Substitutions in a minibinder against a Burkholderiales alpha/beta fold hydrolase

Target hydrolase sequence: MRQPGRFPGHAAPIEKEPPLQRTSIAIDGQPVTLEYEWIASGRKDAPLIVFLHEGLGSAAMWGGWPRSLCEATGCRGLVFSRYGYGHSDTRPGSGQGWPLDYLEREARENLPALFQALGIDAARERPVIFGHSDGATIALLYAAAFPERAGPVVVLAPHVFVEQVARERIARLQVTWDDGRMAAHLARLHDDPAGVFNGWSRCWLSPAFSGWNVAGAIESIASPLLAVQGRQDQYGTLDQLYEIQRRVPHAELMVLEDCRHVPYEEHPEAVIAAVSGFLARSLAGGG

Starting 64-residue minibinder sequence: MSKLTDEQKEQMVNDGYDLARIFFAGEPGVSPNLRKNTEEHVREALDILYSDEEIEEFIEWLNE

The predicted pose of the binder on its target:
Amino acid sequence: MRQPGRFPGHAAPIEKEPPLQRTSIAIDGQPVTLEYEWIASGRKDAPLIVFLHEGLGSAAMWGGWPRSLCEATGCRGLVFSRYGYGHSDTRPGSGQGWPLDYLEREARENLPALFQALGIDAARERPVIFGHSDGATIALLYAAAFPERAGPVVVLAPHVFVEQVARERIARLQVTWDDGRMAAHLARLHDDPAGVFNGWSRCWLSPAFSGWNVAGAIESIASPLLAVQGRQDQYGTLDQLYEIQRRVPHAELMVLEDCRHVPYEEHPEAVIAAVSGFLARSLAGGG
Amino acid sequence: MSKLTDEQKEQMVNDGYDLARIFFAGEPGVSPNLRKNTEEHVREALDILYSDEEIEEFIEWLNE
């Protein structure tokens, strides 16, 4: 890989990152290997932030932003690729789309199994759970299912029910799939670009998923919660934030102007500042 | 003056955002905000979905 720039005036393509660490977890009784990276692991007593990537994302797709957040907050970090993503083991069955409960299973089964494999005692550590898009849903569902095993929760561009605008955006991307260029670019991030794209897109576009709604499931979140969304997010309206706060009245909401689906890329300093302030308030009593 | 409607412009912004992010992930100096990208990045992001004429009108609009 490591291609030169495709446009005059752009920097050369980025060199491949070194391989991340790997660990094995059990999913449906089968060993599955996931890639992961610790951030600032020398801060042994610092709070832990666990980063949950978006629906087409991976550990690598965050870039340097998780490290910047950990530097700003004094926290340790854990970044990993979910099953089927990045350089984690590839996942069968994407031809039919991910199962309709894939986000629920990530939160309730896979994330706890990863914590166990990595020696994270979540009941003691109460990690900060930080999620973006699909990862935001996973963060909410984890904190709801295990209120004594989560610290503060931060979600960017969350969704707790299907909106037509999301399905329209995904359908638009699906039109480009047969061209092949999307797969080639996703191959820079994923061992199985087709699995990643088709698993996500076919699930979301299925008629059965159109009624997916987990808003009732998040009512049991006891942790402090910050939910951030761009006003111009092309995948969801602010009704996602309003529904989250209706179900979890203590949630803090932040709406970013001139911001679409990726607040940490579009407004990296503003998001760091908001999250740092939120965590300073939310972790202060933890002693 | 662009012949693209406001709705068409918004769709091109959203298409370009998504495709630029996928196509240029990890590349320094690239933004999902198309106004912050070079014209060549904008063209590459959009040429899978749009004609050259549509893209040039869109680029003129971005530069207004």

The site on the target had an arginine-rich helical stretch from Arg169 to Leu189, which also exposed the nonpolar Leu173, Met182 and Leu186. The target's Gln234, Tyr235 and Arg260 lay in loops, while Glu54 and Glu265 formed an acidic patch by Met61 and Val262. The binder met this surface mainly through its first helix, with further contacts from the end of its second. All structures and outcomes here come from computation, and no affinity was measured.

1. N14L+D18Y+P32K+H41W underperformed the starting design by a wide margin in silico. In the binder's first helix, Asp18 had formed a salt bridge with target Arg169 and hydrogen bonds with Gln234 and Tyr235. Tyr18 packed there and bonded to the Gln234 backbone, but had no charge to offer. Leu14 lost the hydrogen bonds Asn14 had made to the target's Arg169 and Arg260, and the binder shifted on the site. Positions 32 and 41 made little or no contact. Disruption of the polar network probably mattered, though no substitution was isolated.

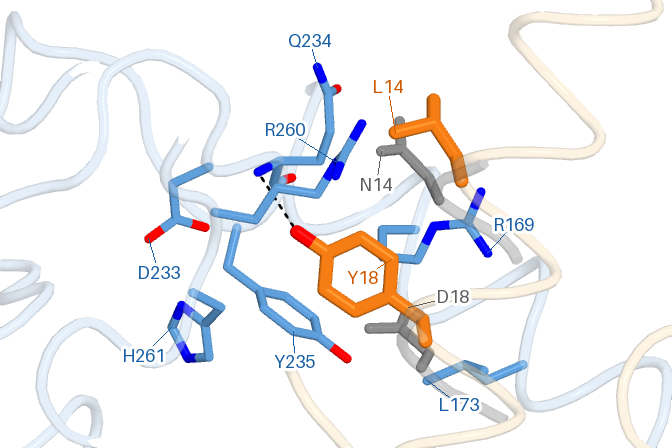
D18Y and N14L near target Arg169, Gln234, Tyr235 and Arg260, with old side chains gray, new ones orange and target residues blue. These views use one predicted model apiece and draw its polar contacts as dashes; the text follows the consensus of the predictions, so the two can differ.

2. R21H outperformed the starting design and became the current lead. Arg21, in the first helix, had formed salt bridges with the target's Glu54 and Glu265. His21 hydrogen-bonded to both instead and still packed against Met61 and Val262. Next to it, binder Ile22 gained packing with target Leu56 and Leu173, although Asn14 and Tyr17 gave up some contacts. A compact polar ring may fit this acidic patch better than a long charged chain.

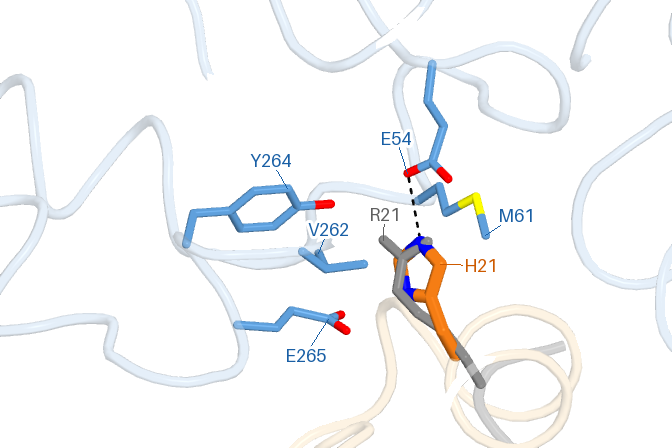
R21H beside target Glu54, Met61, Val262 and Glu265.

3. D47S performed on a par with the current lead and was not kept. Near the end of the second helix, binder Asp47 had made a salt bridge with target Arg181. Ser47 held the same arginine through hydrogen bonds, including one involving backbone, and binder Glu44 gained a bond to target His185. A negative charge at position 47 appeared dispensable.

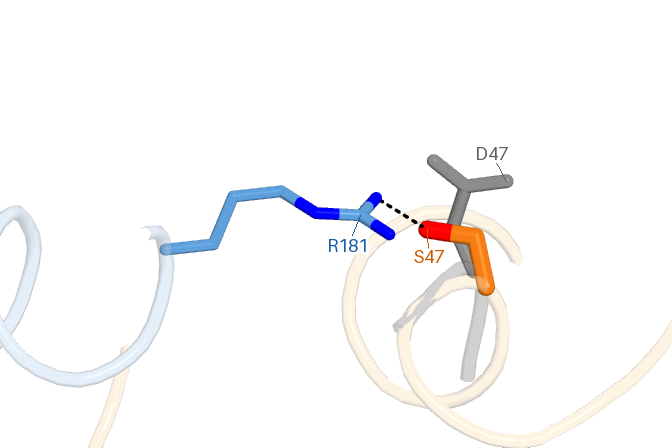
D47S next to target Arg181.

4. V13A+H21R+E27L+R35K underperformed, leaving the current lead in place. Arg21 recovered its salt bridges with the target's Glu54 and Glu265, while Leu27, in the binder's loop, lost the one Glu27 had made with target Arg188. Position 13 only grazed the target, and position 35 had no lasting contact. The decline agreed with the earlier preference for His21, but the other substitutions may have contributed.

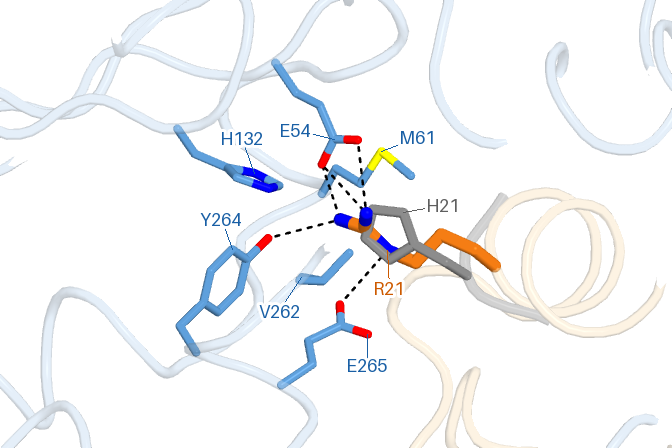
H21R among target Glu54, Met61, Tyr264 and Glu265.

5. Q11L made no appreciable difference in silico and was set aside. Binder Gln11, in the first helix, only brushed target Arg172, and Leu11 was similarly distant from Arg169 and Arg172. With so little contact, trading an amide for a nonpolar group probably had little to alter.

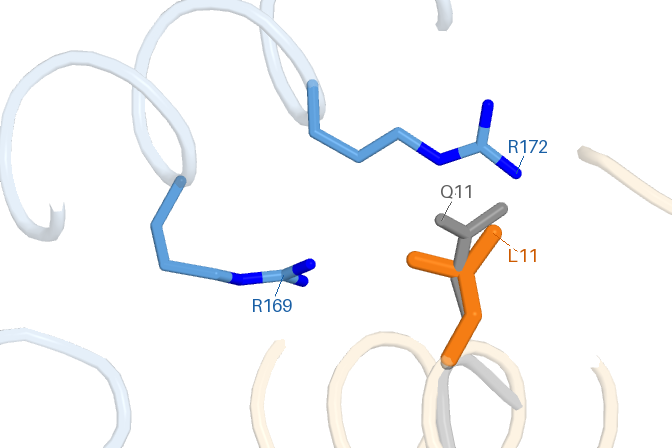
Q11L near target Arg169 and Arg172.

6. With H21K, the variant underperformed the current lead, so histidine stayed. Lys21 formed a salt bridge with target Glu54 and still packed on Met61 and Val262, but lacked histidine's hydrogen bond to Glu265. Binder Ile22 also lost its contact with target Leu173. Since both lysine and arginine fared worse than histidine, shape and hydrogen-bond geometry seemed to count for more here than positive charge.

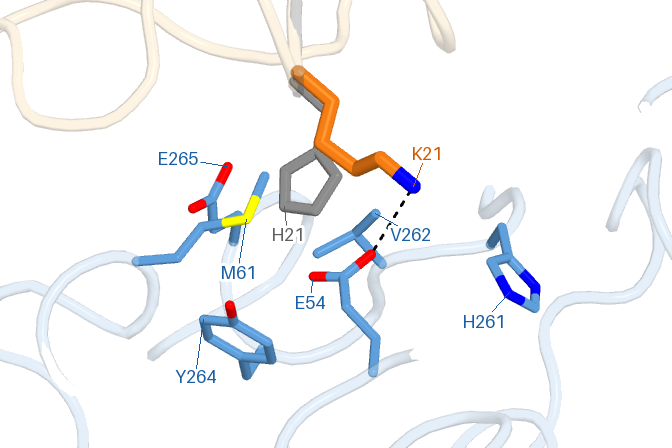
H21K beside target Glu54, Met61, Val262 and Glu265.

7. Q11L+L34P+E39P+D47S outperformed the current lead and replaced it, with all four substitutions carried forward alongside His21. Leu11 now packed against target Arg172, Ser47 again hydrogen-bonded to Arg181, and binder Ile48 gained contact with target Asp179. Neither Pro34 in the loop nor Pro39 in the second helix touched the target consistently. Proline restricts the backbone and might have steadied the binder's shape, but the contacts did not show this. Q11L and D47S had each been neutral alone, so the gain could reflect the prolines or the combination.

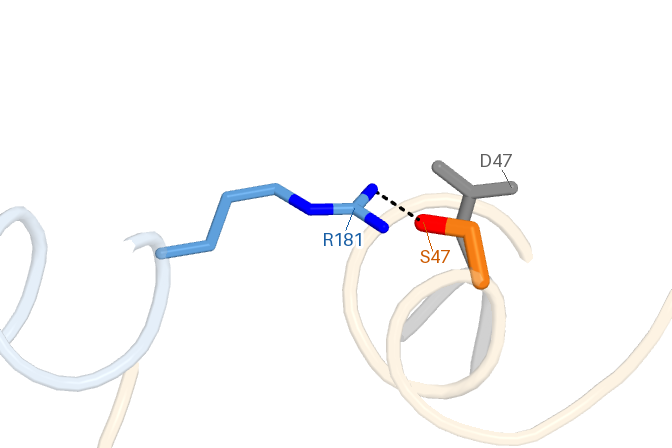
D47S beside target Arg181.

8. N14T matched the new lead without displacing it. Like Asn14, binder Thr14 hydrogen-bonded to target Arg260 and packed against Gln234, and it also reached Arg169. A different small polar side chain could apparently do the same job.

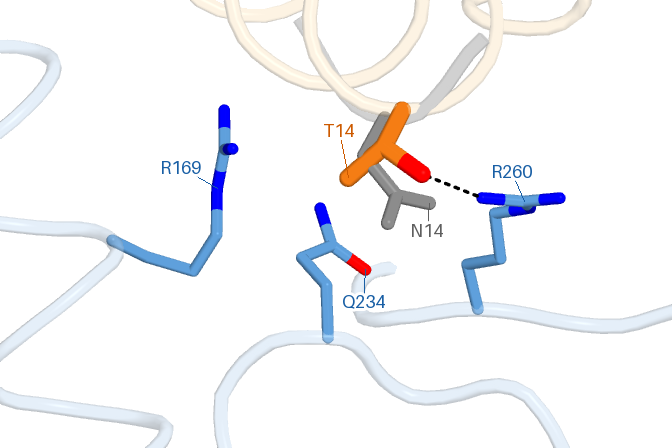
N14T among target Arg169, Gln234 and Arg260.

9. I22L left performance essentially unchanged, and Ile22 remained. In the first helix, this binder residue sat against the target's nonpolar Leu56, Leu173, Met182 and Leu186. Leucine kept most of that packing but lost Leu186 and a backbone hydrogen bond to Arg188. The patch seemed to accept either shape of an equally large aliphatic side chain.

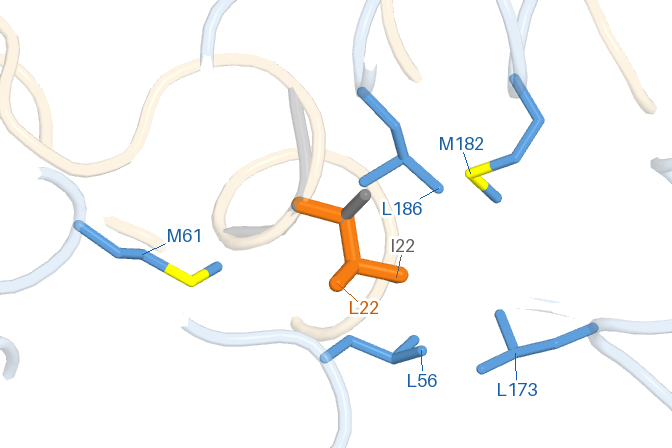
I22L against target Leu56, Leu173, Met182 and Leu186.

10. L11N+Y17H+F23Y+A25G came out level with the current lead and was not adopted. Asn11 lost touch with target Arg172, whereas His17 preserved tyrosine's packing on Arg260 and Glu266. Tyr23 stayed against target His185 but left Met182, and Gly25 no longer packed on Met61. Both kept their backbone hydrogen bonds to Arg188. Binder Gly26 formed new backbone bonds with target Met61 and Glu265, which may have offset the lost packing.

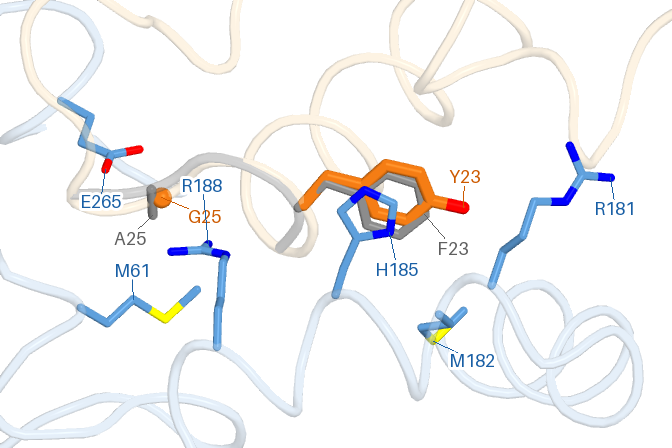
F23Y and A25G near target Met61, Met182, His185 and Arg188.

11. N14R+I22V+F24V+I48Q underperformed severely and was discarded. The complex could not be modelled with confidence, so the new contacts were unknown. In the current lead, Asn14 bonded to target Arg260, Ile22 covered the nonpolar patch, and Ile48 in the second helix packed against Thr176, Asp179, Arg181 and Met182. Phe24 hardly reached the target. Plausibly, Arg14 met repulsion from the target's arginines while the smaller Val22 and polar Gln48 weakened packing, but their effects could not be separated.

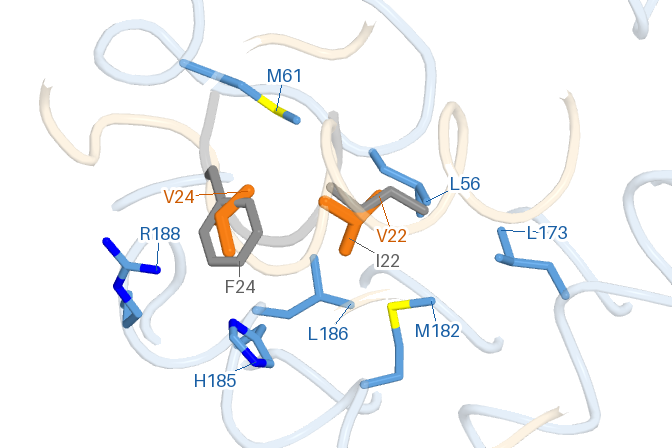
I22V and F24V near target Leu173, Met182, His185 and Leu186.

12. F24M neither outperformed nor underperformed the current lead, which kept Phe24. At the end of the binder's first helix, phenylalanine had skimmed target His185 and Arg188, and methionine skimmed only Arg188. The aromatic ring apparently added little that another large nonpolar group could not supply.

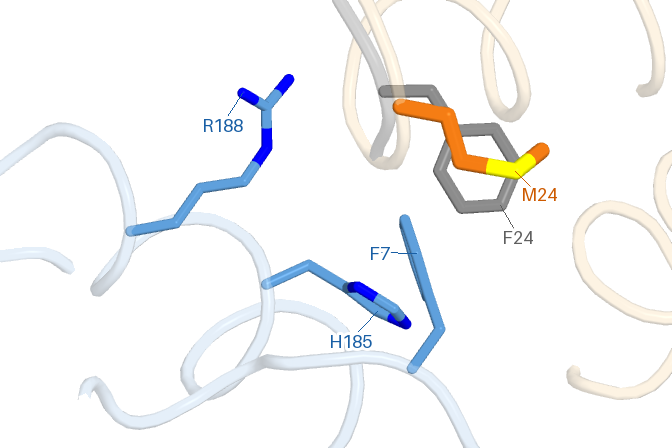
F24M near target His185 and Arg188.

13. For E27M, performance was again comparable, and the lead stood. Binder Glu27 made only glancing contact with target Arg188 in this lead, so there was no firm salt bridge to lose. Met27 packed against that arginine, but the added loop contact brought no predicted benefit.

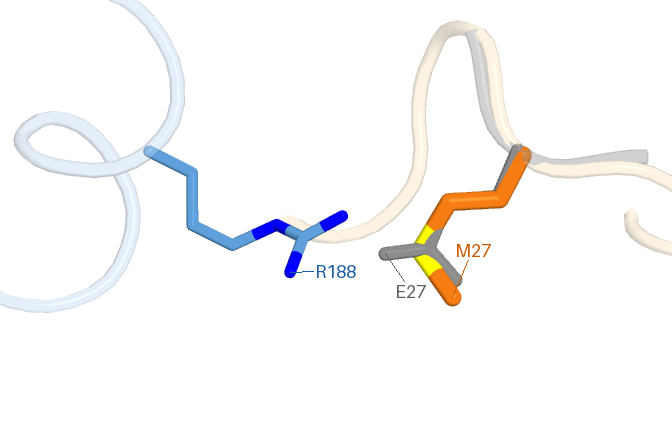
E27M beside target Arg188.

14. S47Y tied with the current lead and was not retained. Tyr47 exchanged serine's hydrogen bonds to target Arg181 for packing against it and a hydrogen bond to His185. Elsewhere, binder Leu49 reached target Val175, while Glu10 lost its salt bridge with Arg260. Aspartate, serine and tyrosine had each engaged Arg181 in a different way, suggesting a permissive position.

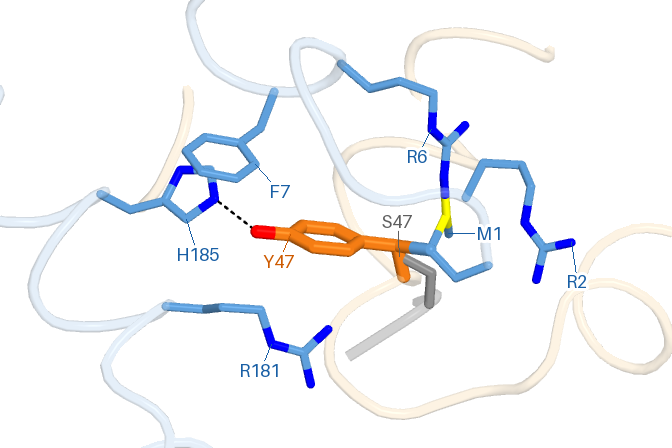
S47Y beside target Arg181 and His185.

15. Y17D+H21F+E27L+N37S underperformed in silico and was dropped. Asp17 hydrogen-bonded to target Gln234 but brought a negative charge close to Glu266, where tyrosine had packed. Phe21 packed into the acidic patch, yet its ring could not reproduce histidine's hydrogen bonds to the target's Glu54 and Glu265. Loop positions 27 and 37 had little or no contact. Charge repulsion and the lost hydrogen bonds were both plausible causes, and neither was tested alone.

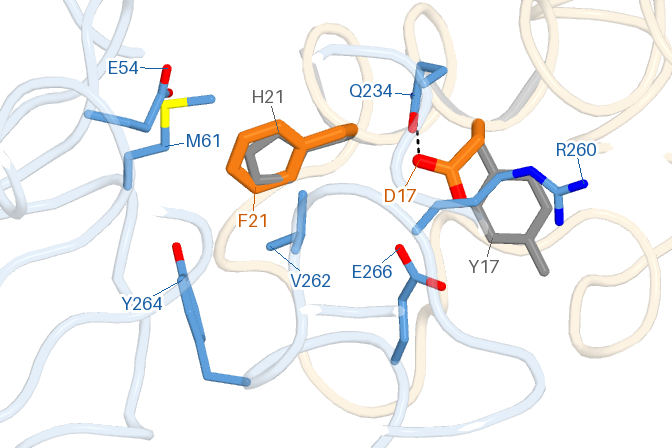
H21F and Y17D near target Glu54, Gln234, Arg260 and Glu266.

The best design overall was variant 7, carrying Q11L+R21H+L34P+E39P+D47S. It outperformed the starting design in silico, and its interface was predicted with confidence.

Final sequence: MSKLTDEQKELMVNDGYDLAHIFFAGEPGVSPNPRKNTPEHVREALSILYSDEEIEEFIEWLNE

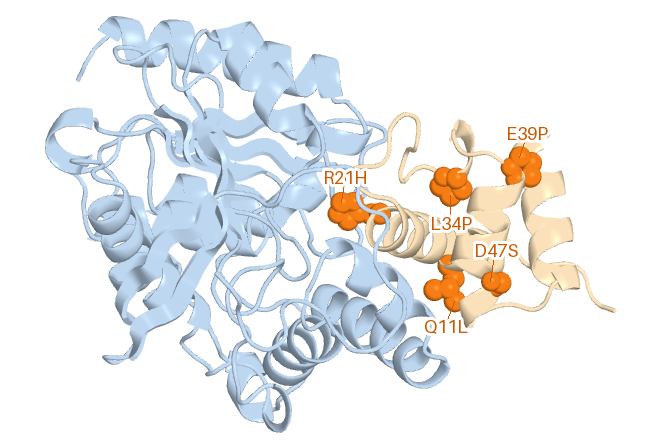
The whole final complex, with the target pale blue, the binder pale orange and side chains that differ from the start as orange spheres.

For this target, the predictions favored a first helix that matched each patch in turn. The clearest preference was for histidine at binder position 21, hydrogen-bonding to the target's Glu54 and Glu265. A small polar residue at 14, asparagine or threonine, suited target Arg260. The binder's Asp15 paired with target Arg169 and Arg172, and Asp18 with Arg169, Gln234 and Tyr235, though neither was varied alone. Tyr17 offered a ring to the target's Arg260 and Glu266.

The modelled nonpolar packing favored isoleucine or leucine at binder position 22, supported by Phe23, Ile48 and Leu49. Positions 11, 24, 27 and 47 tolerated the single substitutions tried, and prolines at 34 and 39 belonged to a favorable combination without steady target contacts. The predictions argued against lysine or arginine at 21. Less certainly, because these came in groups, they disfavored phenylalanine at 21, an acid at 17, bulky replacements at 14 and 18, and smaller or more polar side chains at 22 and 48.